Design review of a minibinder against PqqA binding protein

The target is PqqA binding protein: MAGPRHISVSEASRPVLPRHAKLKYDETREVWVILAPERVLAPDEIAVEVLQLCNGERSVGDVSDQLAAKYAAPREAILTDVIAMLQDLADKGFLTEAREKTS

The starting binder has 66 residues: PPAEPLSPAERRERFLRRLRAAANMKVFELPPGFPLSPAAYDNLDAFWDSPIYQAMLDEGLRRLRA

Backbone model:
Amino acid sequence: MAGPRHISVSEASRPVLPRHAKLKYDETREVWVILAPERVLAPDEIAVEVLQLCNGERSVGDVSDQLAAKYAAPREAILTDVIAMLQDLADKGFLTEAREKTS
Amino acid sequence: PPAEPLSPAERRERFLRRLRAAANMKVFELPPGFPLSPAAYDNLDAFWDSPIYQAMLDEGLRRLRA
Repeated sequence: MAGPRHISVSEASRPVLPRHAKLKYDETREVWVILAPERVLAPDEIAVEVLQLCNGERSVGDVSDQLAAKYAAPREAILTDVIAMLQDLADKGFLTEAREKTS
Repeated sequence: PPAEPLSPAERRERFLRRLRAAANMKVFELPPGFPLSPAAYDNLDAFWDSPIYQAMLDEGLRRLRA
């Protein structure tokens, strides 16, 4: 049973924040936060940029392609580091797979 | 002269360096047992705007800055 286990992030994954978490810019405090019922995460600006692309429709490969084009950077380097960042979030419980089942 | 203009190569290098480091995000755990009503999950935007949650967010961010 694969119960509450963390996802394993790969190039084909389509990651998204879990339903009970939200990335939000707090205009009063001028900071990005990830809100959850019992936890608050303060992402770095680069992490925010990556997470804004992770909308449940893009694969990690797609995210890496877009960042590589934007920064004129090697896709393989970006892919490796995006996976590492997203895997860390998954291990903390702040990431899930958008569509793992048919319905 | 301003020392701020990043060339495209400098923007790329800064991005790559910070992306590699991004896997160390800080997490602040709110007090256990914070009362979540079932209605919070039906309207998370309203819940996150509530004075109670805003007070908890302010405390969490204050701890991050300390």

The binder's first helix lies on a nonpolar patch formed by target Ile46, Ile78, Val82 and Met85, bordered by acidic side chains. A short binder strand pairs with the target strand around Val40. The later helices cover target Leu35 and Pro37 and reach its basic Lys22, Lys24 and Arg29.

All structures and outcomes here come from comparing predicted complexes, not from measurement. Each variant is built on the current lead, initially the starting binder, and its changes carry forward only if it ranks higher.

The binder bearing serine in place of strand residue Glu29 and asparagine in place of fourth-helix Asp58 is predicted to stick as well as the current lead. Serine only grazes target Arg39, while asparagine turns a salt bridge with target Arg29 into a hydrogen bond. Neither negative charge appears essential.

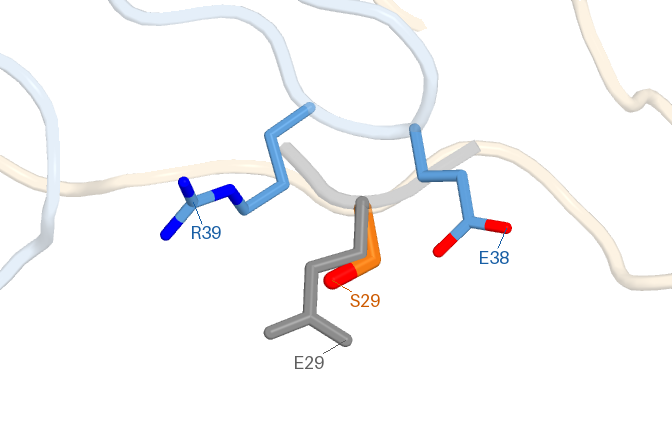
Serine in place of Glu29, with the old side chain gray, the new one orange, and target Glu38 and Arg39 blue. Each close-up shows one of several predicted models, with close polar atoms joined by dashes; the discussion ignores those that don't recur across predictions.

Tyrosine in place of first-helix Leu19, with tryptophan in place of loop residue Met25, is a predicted regression. The original side chains fit against nonpolar target residues, including Val82 and Leu89 respectively. Larger rings may crowd these sites, but the variant cannot be placed reliably, and neither change can be singled out.

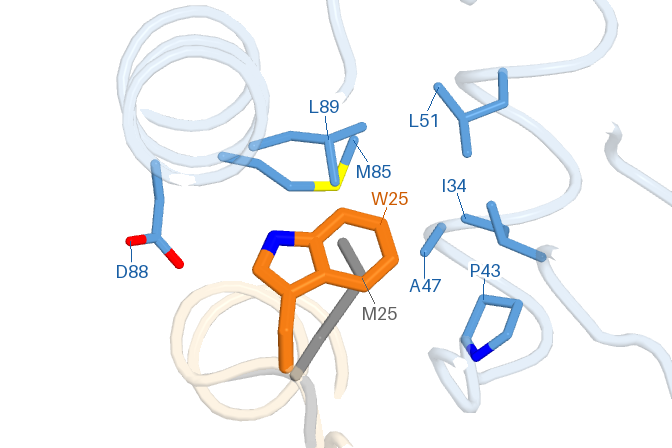
Tryptophan in place of Met25, near target Pro43, Met85 and Leu89.

Put histidine in place of Arg18 and methionine in place of Arg20, both in the first helix, and expected binding stays about the same. Histidine keeps contact with target Ile46 and replaces the salt bridge to target Asp44 with a hydrogen bond. Methionine gives up the bridge to target Asp81, which seems dispensable.

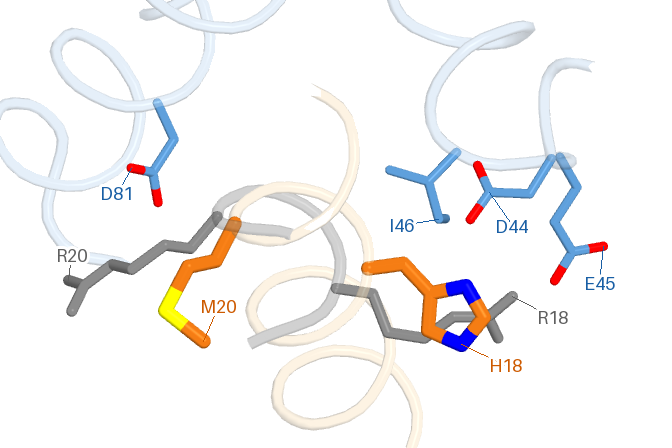
Histidine and methionine in place of Arg18 and Arg20, near target Asp44, Ile46 and Asp81.

With aspartate in place of strand residue Val27 and tryptophan in place of third-helix Asp45, the binder is modelled to hold as well as the current lead. Aspartate adds a salt bridge to target Arg39, while tryptophan forfeits one to target Lys22. The gain and loss may cancel.

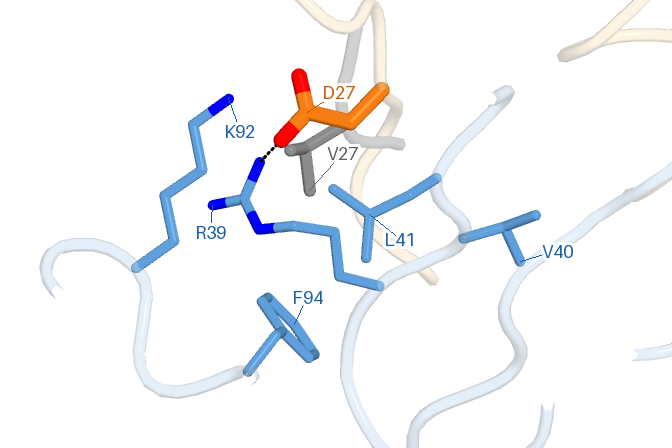
Aspartate in place of Val27, near target Arg39, Leu41 and Lys92.

Asparagine in place of first-helix Leu16, with tryptophan in place of strand residue Phe28, leaves computed binding essentially unchanged. Contact with target Ala73 fades, while tryptophan keeps the backbone hydrogen bond to target Val40 and also rests against it. Both positions appear tolerant.

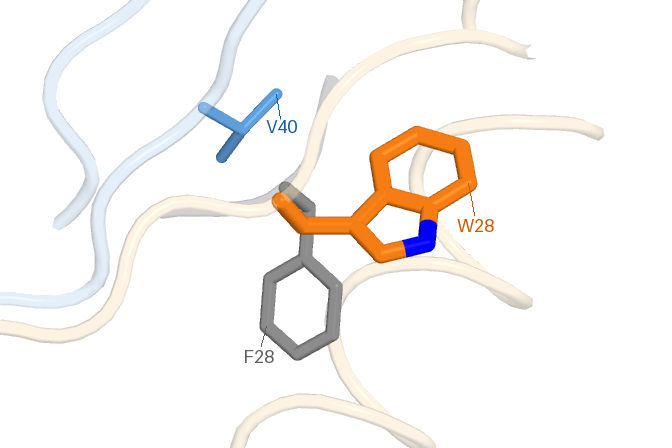
Tryptophan in place of Phe28, beside target Val40.

Put tyrosine in place of Phe28 and phenylalanine in place of Leu30, just past the strand, and the binder is predicted to be stronger. Both keep their backbone hydrogen bonds. Tyrosine adds packing against target Val40, while phenylalanine trades that contact for target Pro37 and Arg39. Broader coverage of this edge may explain the gain, and the pair enters the current lead.

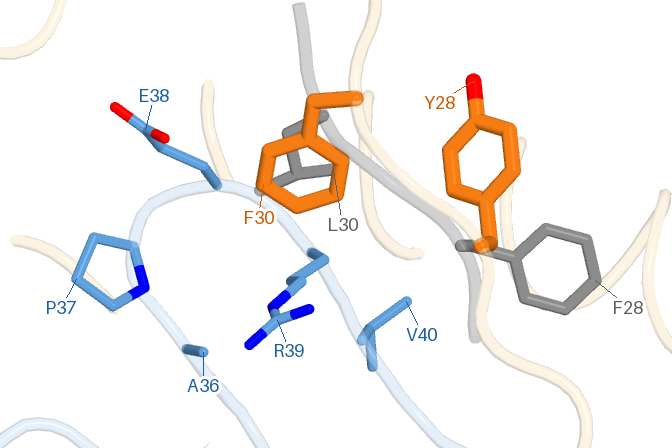
Tyrosine and phenylalanine in place of Phe28 and Leu30, along target Ala36 through Val40.

The binder bearing lysine in place of Leu19 and leucine in place of Asp45 is predicted to stick far worse. No dependable arrangement of the complex emerges. Pushing a charge toward target Ile46, Ile78 and Val82 is plausibly costly, although leucine also removes the acidic partner of target Lys22.

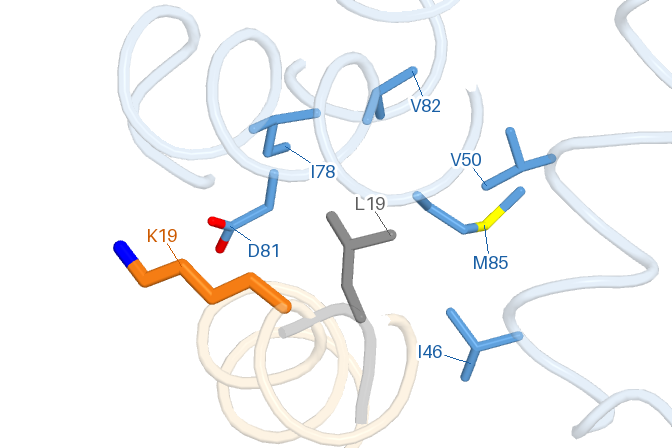
Lysine in place of Leu19, overlaid on the earlier pose near target Ile46, Ile78 and Val82.

Lysine in place of first-helix Arg12 makes no appreciable difference to modelled binding. Both long, positive side chains lie against target Ala73, and either seems adequate there.

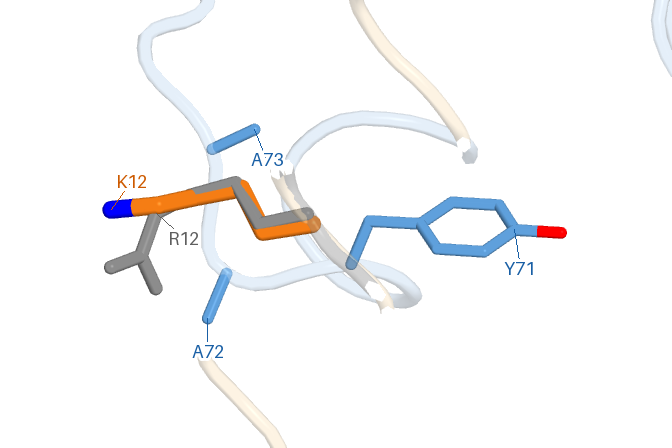
Lysine in place of Arg12, near target Tyr71, Ala72 and Ala73.

Put histidine in place of Glu29 and methionine in place of Phe30, and the binder is expected to match the current lead. Histidine still lies against target Arg39. Methionine loses the ring's contacts with target Pro37 and Arg39 but keeps the backbone bond to target Glu38. New contacts from binder Leu36 and Trp48 may compensate.

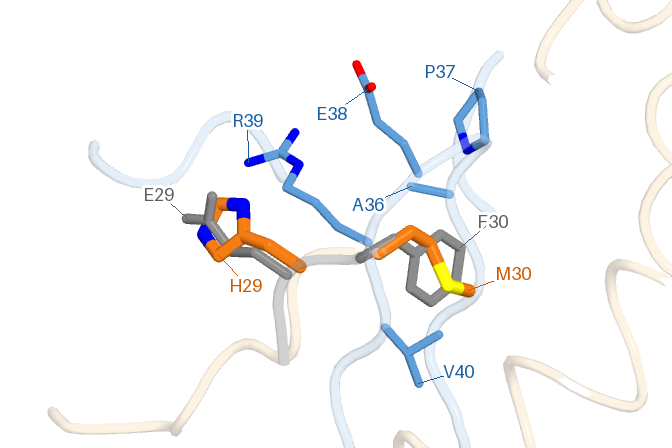
Histidine and methionine in place of Glu29 and Phe30, near target Pro37, Glu38 and Arg39.

With tryptophan in place of Val27, the binder is predicted to hold as well as the current lead. The ring retains valine's contacts and reaches target Phe94, so there appears to be room for bulk but little reward.

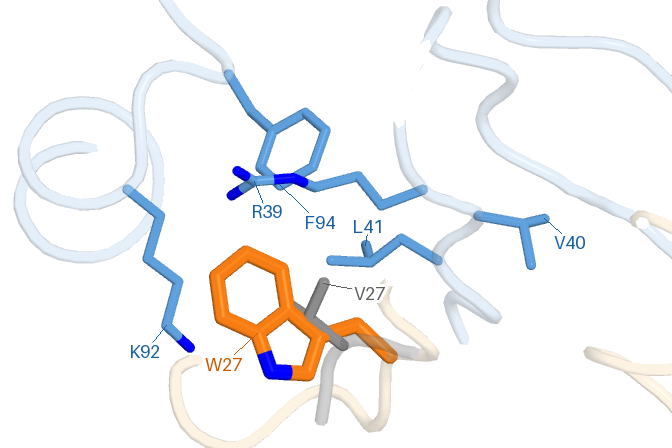
Tryptophan in place of Val27, near target Arg39, Leu41, Lys92 and Phe94.

Glutamine in place of fourth-helix Leu57 is a computed step backward. Leucine touches target Arg29, Leu35 and Val40, of which glutamine keeps only Leu35, and binder Gln54 loses its hydrogen bonds to target Arg29. A new hydrogen bond to target Asp26 apparently cannot repay these losses.

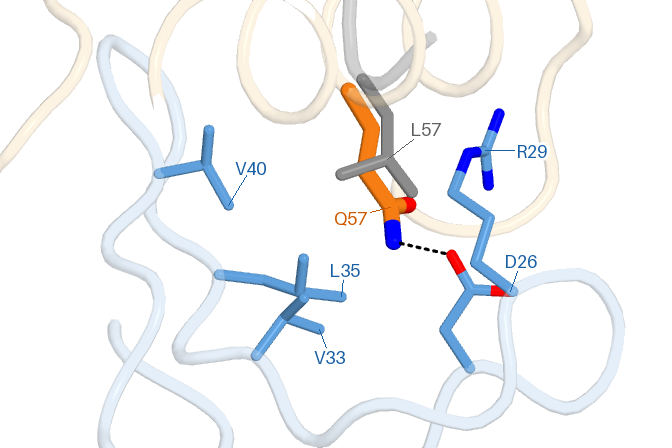
Glutamine in place of Leu57, near target Asp26, Arg29, Leu35 and Val40.

Put aspartate in place of loop residue Leu36 and glutamine in place of terminal Ala66, and predicted binding strengthens. Leucine's contact with target Pro37 disappears, and neither new side chain consistently touches the target. Packing around that proline rearranges, but the contacts do not explain the gain. Both changes join the current lead.

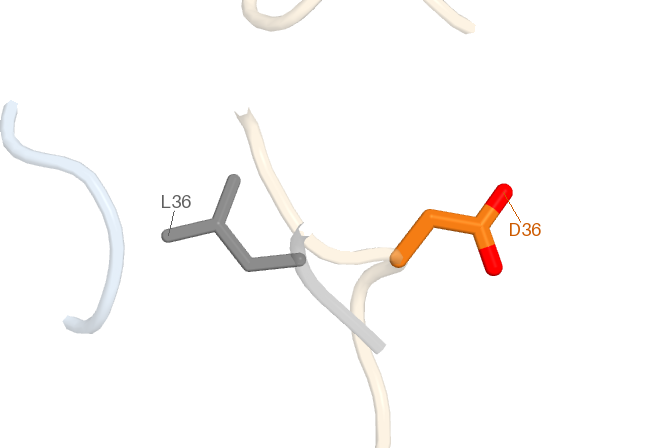
Aspartate in place of Leu36, with the old binder overlaid on the new pose.

The binder bearing isoleucine in place of Tyr28 and serine in place of third-helix Phe47 is modelled to stick far worse. Isoleucine preserves the backbone bond and packing with target Val40, whereas serine loses the ring's contact with target Pro37. That makes position 47 the likelier cause, though neither change is tested alone.

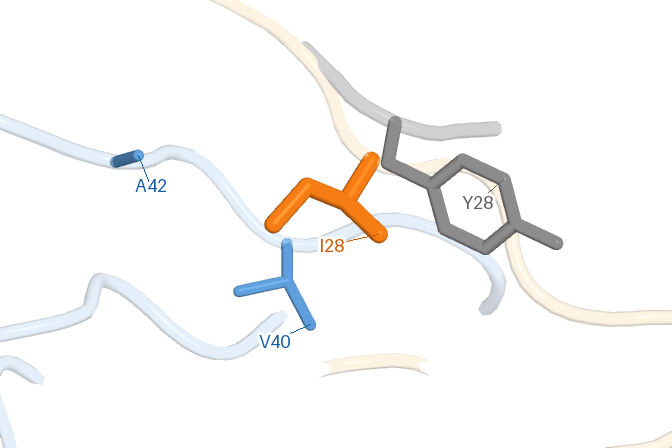
Isoleucine in place of Tyr28, near target Val40 and Ala42.

Phenylalanine in place of Tyr28, with asparagine in place of Asp58, is a predicted tie with the current lead. Contacts with target Val40 persist, suggesting that the tyrosine hydroxyl adds little. A hydrogen bond again stands in for the salt bridge to target Arg29.

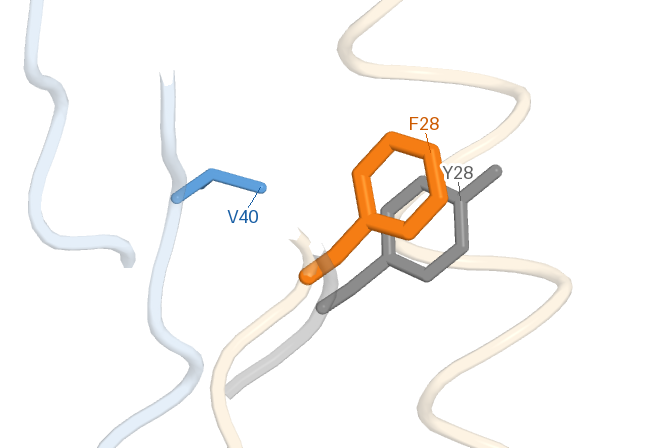
Phenylalanine in place of Tyr28, beside target Val40.

Put lysine in place of Arg18 and histidine in place of Phe47, and the binder is expected to be weaker. Lysine stays against target Ile46 but loses salt bridges to target Asp44 and Glu45, and histidine lacks phenylalanine's contact with target Pro37. Either could matter, although the earlier tolerance of histidine at position 18 points toward position 47.

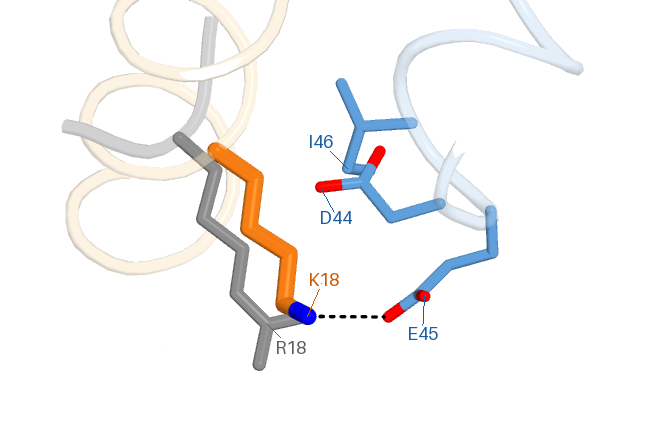
Lysine in place of Arg18, near target Asp44, Glu45 and Ile46.

With tryptophan in place of Leu19 and tyrosine in place of Glu29, the binder is predicted to hold less well. Tryptophan reaches target Val50 and Met85 but leaves Ile78, and binder Arg18 and Arg20 lose salt bridges, as though the ring displaces the helix. Tyrosine also gives up the bridge that Glu29 now makes to target Arg39, so the cause may be shared.

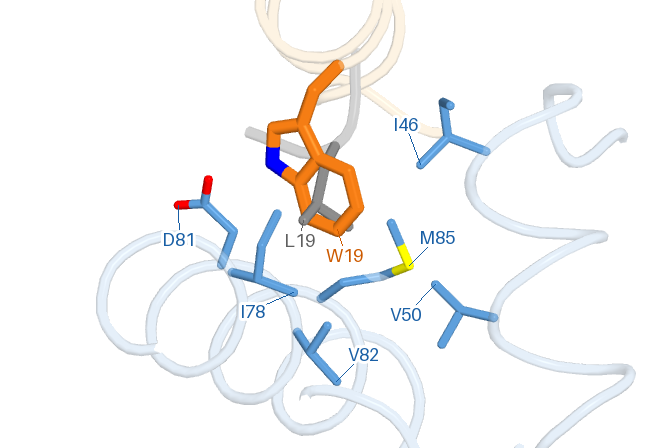
Tryptophan in place of Leu19, near target Val50, Ile78, Asp81 and Met85.

Glutamate in place of fourth-helix Met56 is a computed improvement, and this variant becomes the current lead. Neither side chain has a lasting target contact, so the effect is probably indirect, perhaps because glutamate suits an exposed helix face. Binder Lys26 regains a backbone hydrogen bond to target Ala42, and binder Pro35 settles against target Pro37 and Glu38.

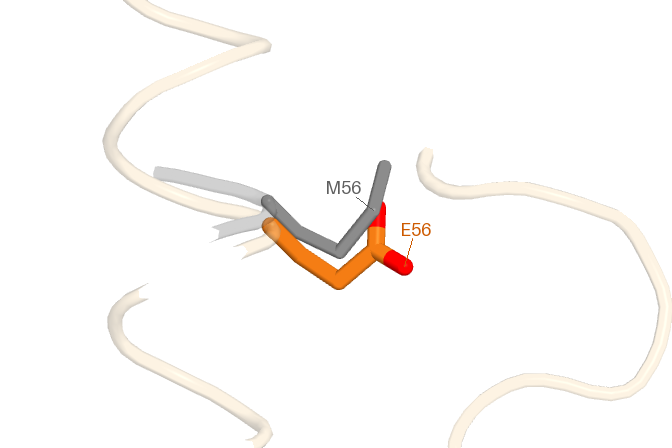
Glutamate in place of Met56, with no target residue close enough to show.

Put tryptophan in place of fourth-helix Gln54, and modelled binding weakens. Glutamine forms hydrogen bonds with target Arg29, whereas tryptophan merely leans on it, and the contacts just gained by binder Lys26 and Pro35 vanish. This arginine seems to favor a hydrogen-bond acceptor here over extra bulk.

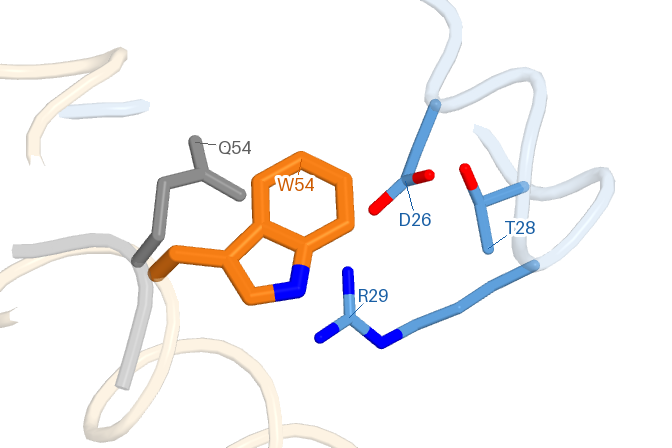
Tryptophan in place of Gln54, near target Asp26, Thr28 and Arg29.

The binder bearing methionine in place of first-helix Phe15 is predicted to stick as well as the current lead. Methionine misses target Leu67 but still meets target Ile46, Tyr71 and Ile78, suggesting that a flexible nonpolar chain can substitute for the ring.

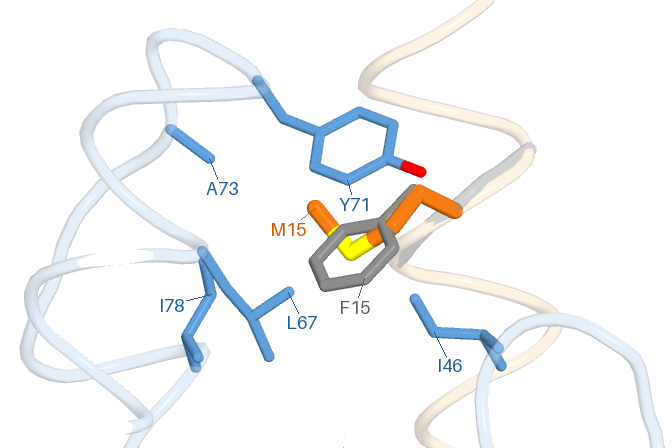
Methionine in place of Phe15, near target Ile46, Leu67, Tyr71 and Ile78.

The best design carries Tyr28, Phe30, Asp36, Glu56 and Gln66, has a confidently modelled interface, and ranks far above the start in predicted binding: PPAEPLSPAERRERFLRRLRAAANMKVYEFPPGFPDSPAAYDNLDAFWDSPIYQAELDEGLRRLRQ

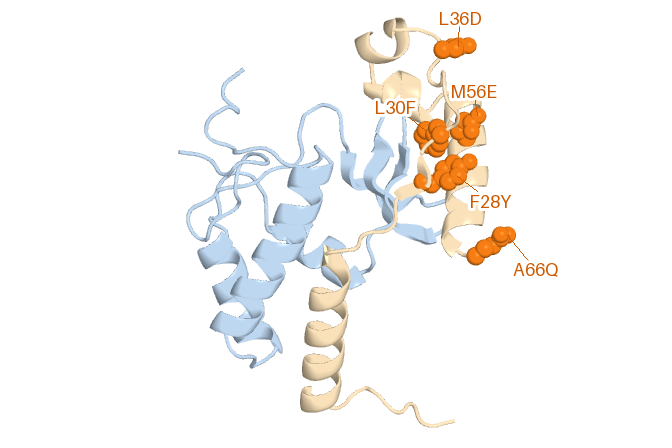
The final complex, with the target pale blue, the binder pale orange, and side chains that differ from the start as orange spheres.

The predictions favor a binder with well-fitted nonpolar side chains on the target's helical patch: phenylalanine or methionine at binder position 15, leucine at 19 and methionine at 25. Variants with large rings or a charge at 19, or tryptophan at 25, fare worse, although each carries a second change. Along the strand, they favor backbone pairing from binder positions 28 and 30 to target Val40 and Glu38. Aromatic side chains suit both positions, though several alternatives are tolerated from 27 through 30.

In the later helices, the predictions favor binder Phe47 against target Pro37, binder Leu57 against target Leu35 and Val40, and binder Gln54 hydrogen-bonded to target Arg29. Polar replacements at 47 and 57, and tryptophan at 54, are best avoided. Salt bridges from binder positions 20, 45 and 58 appear negotiable, while positions 36, 56 and 66 do well with acidic or polar side chains that need not touch the target.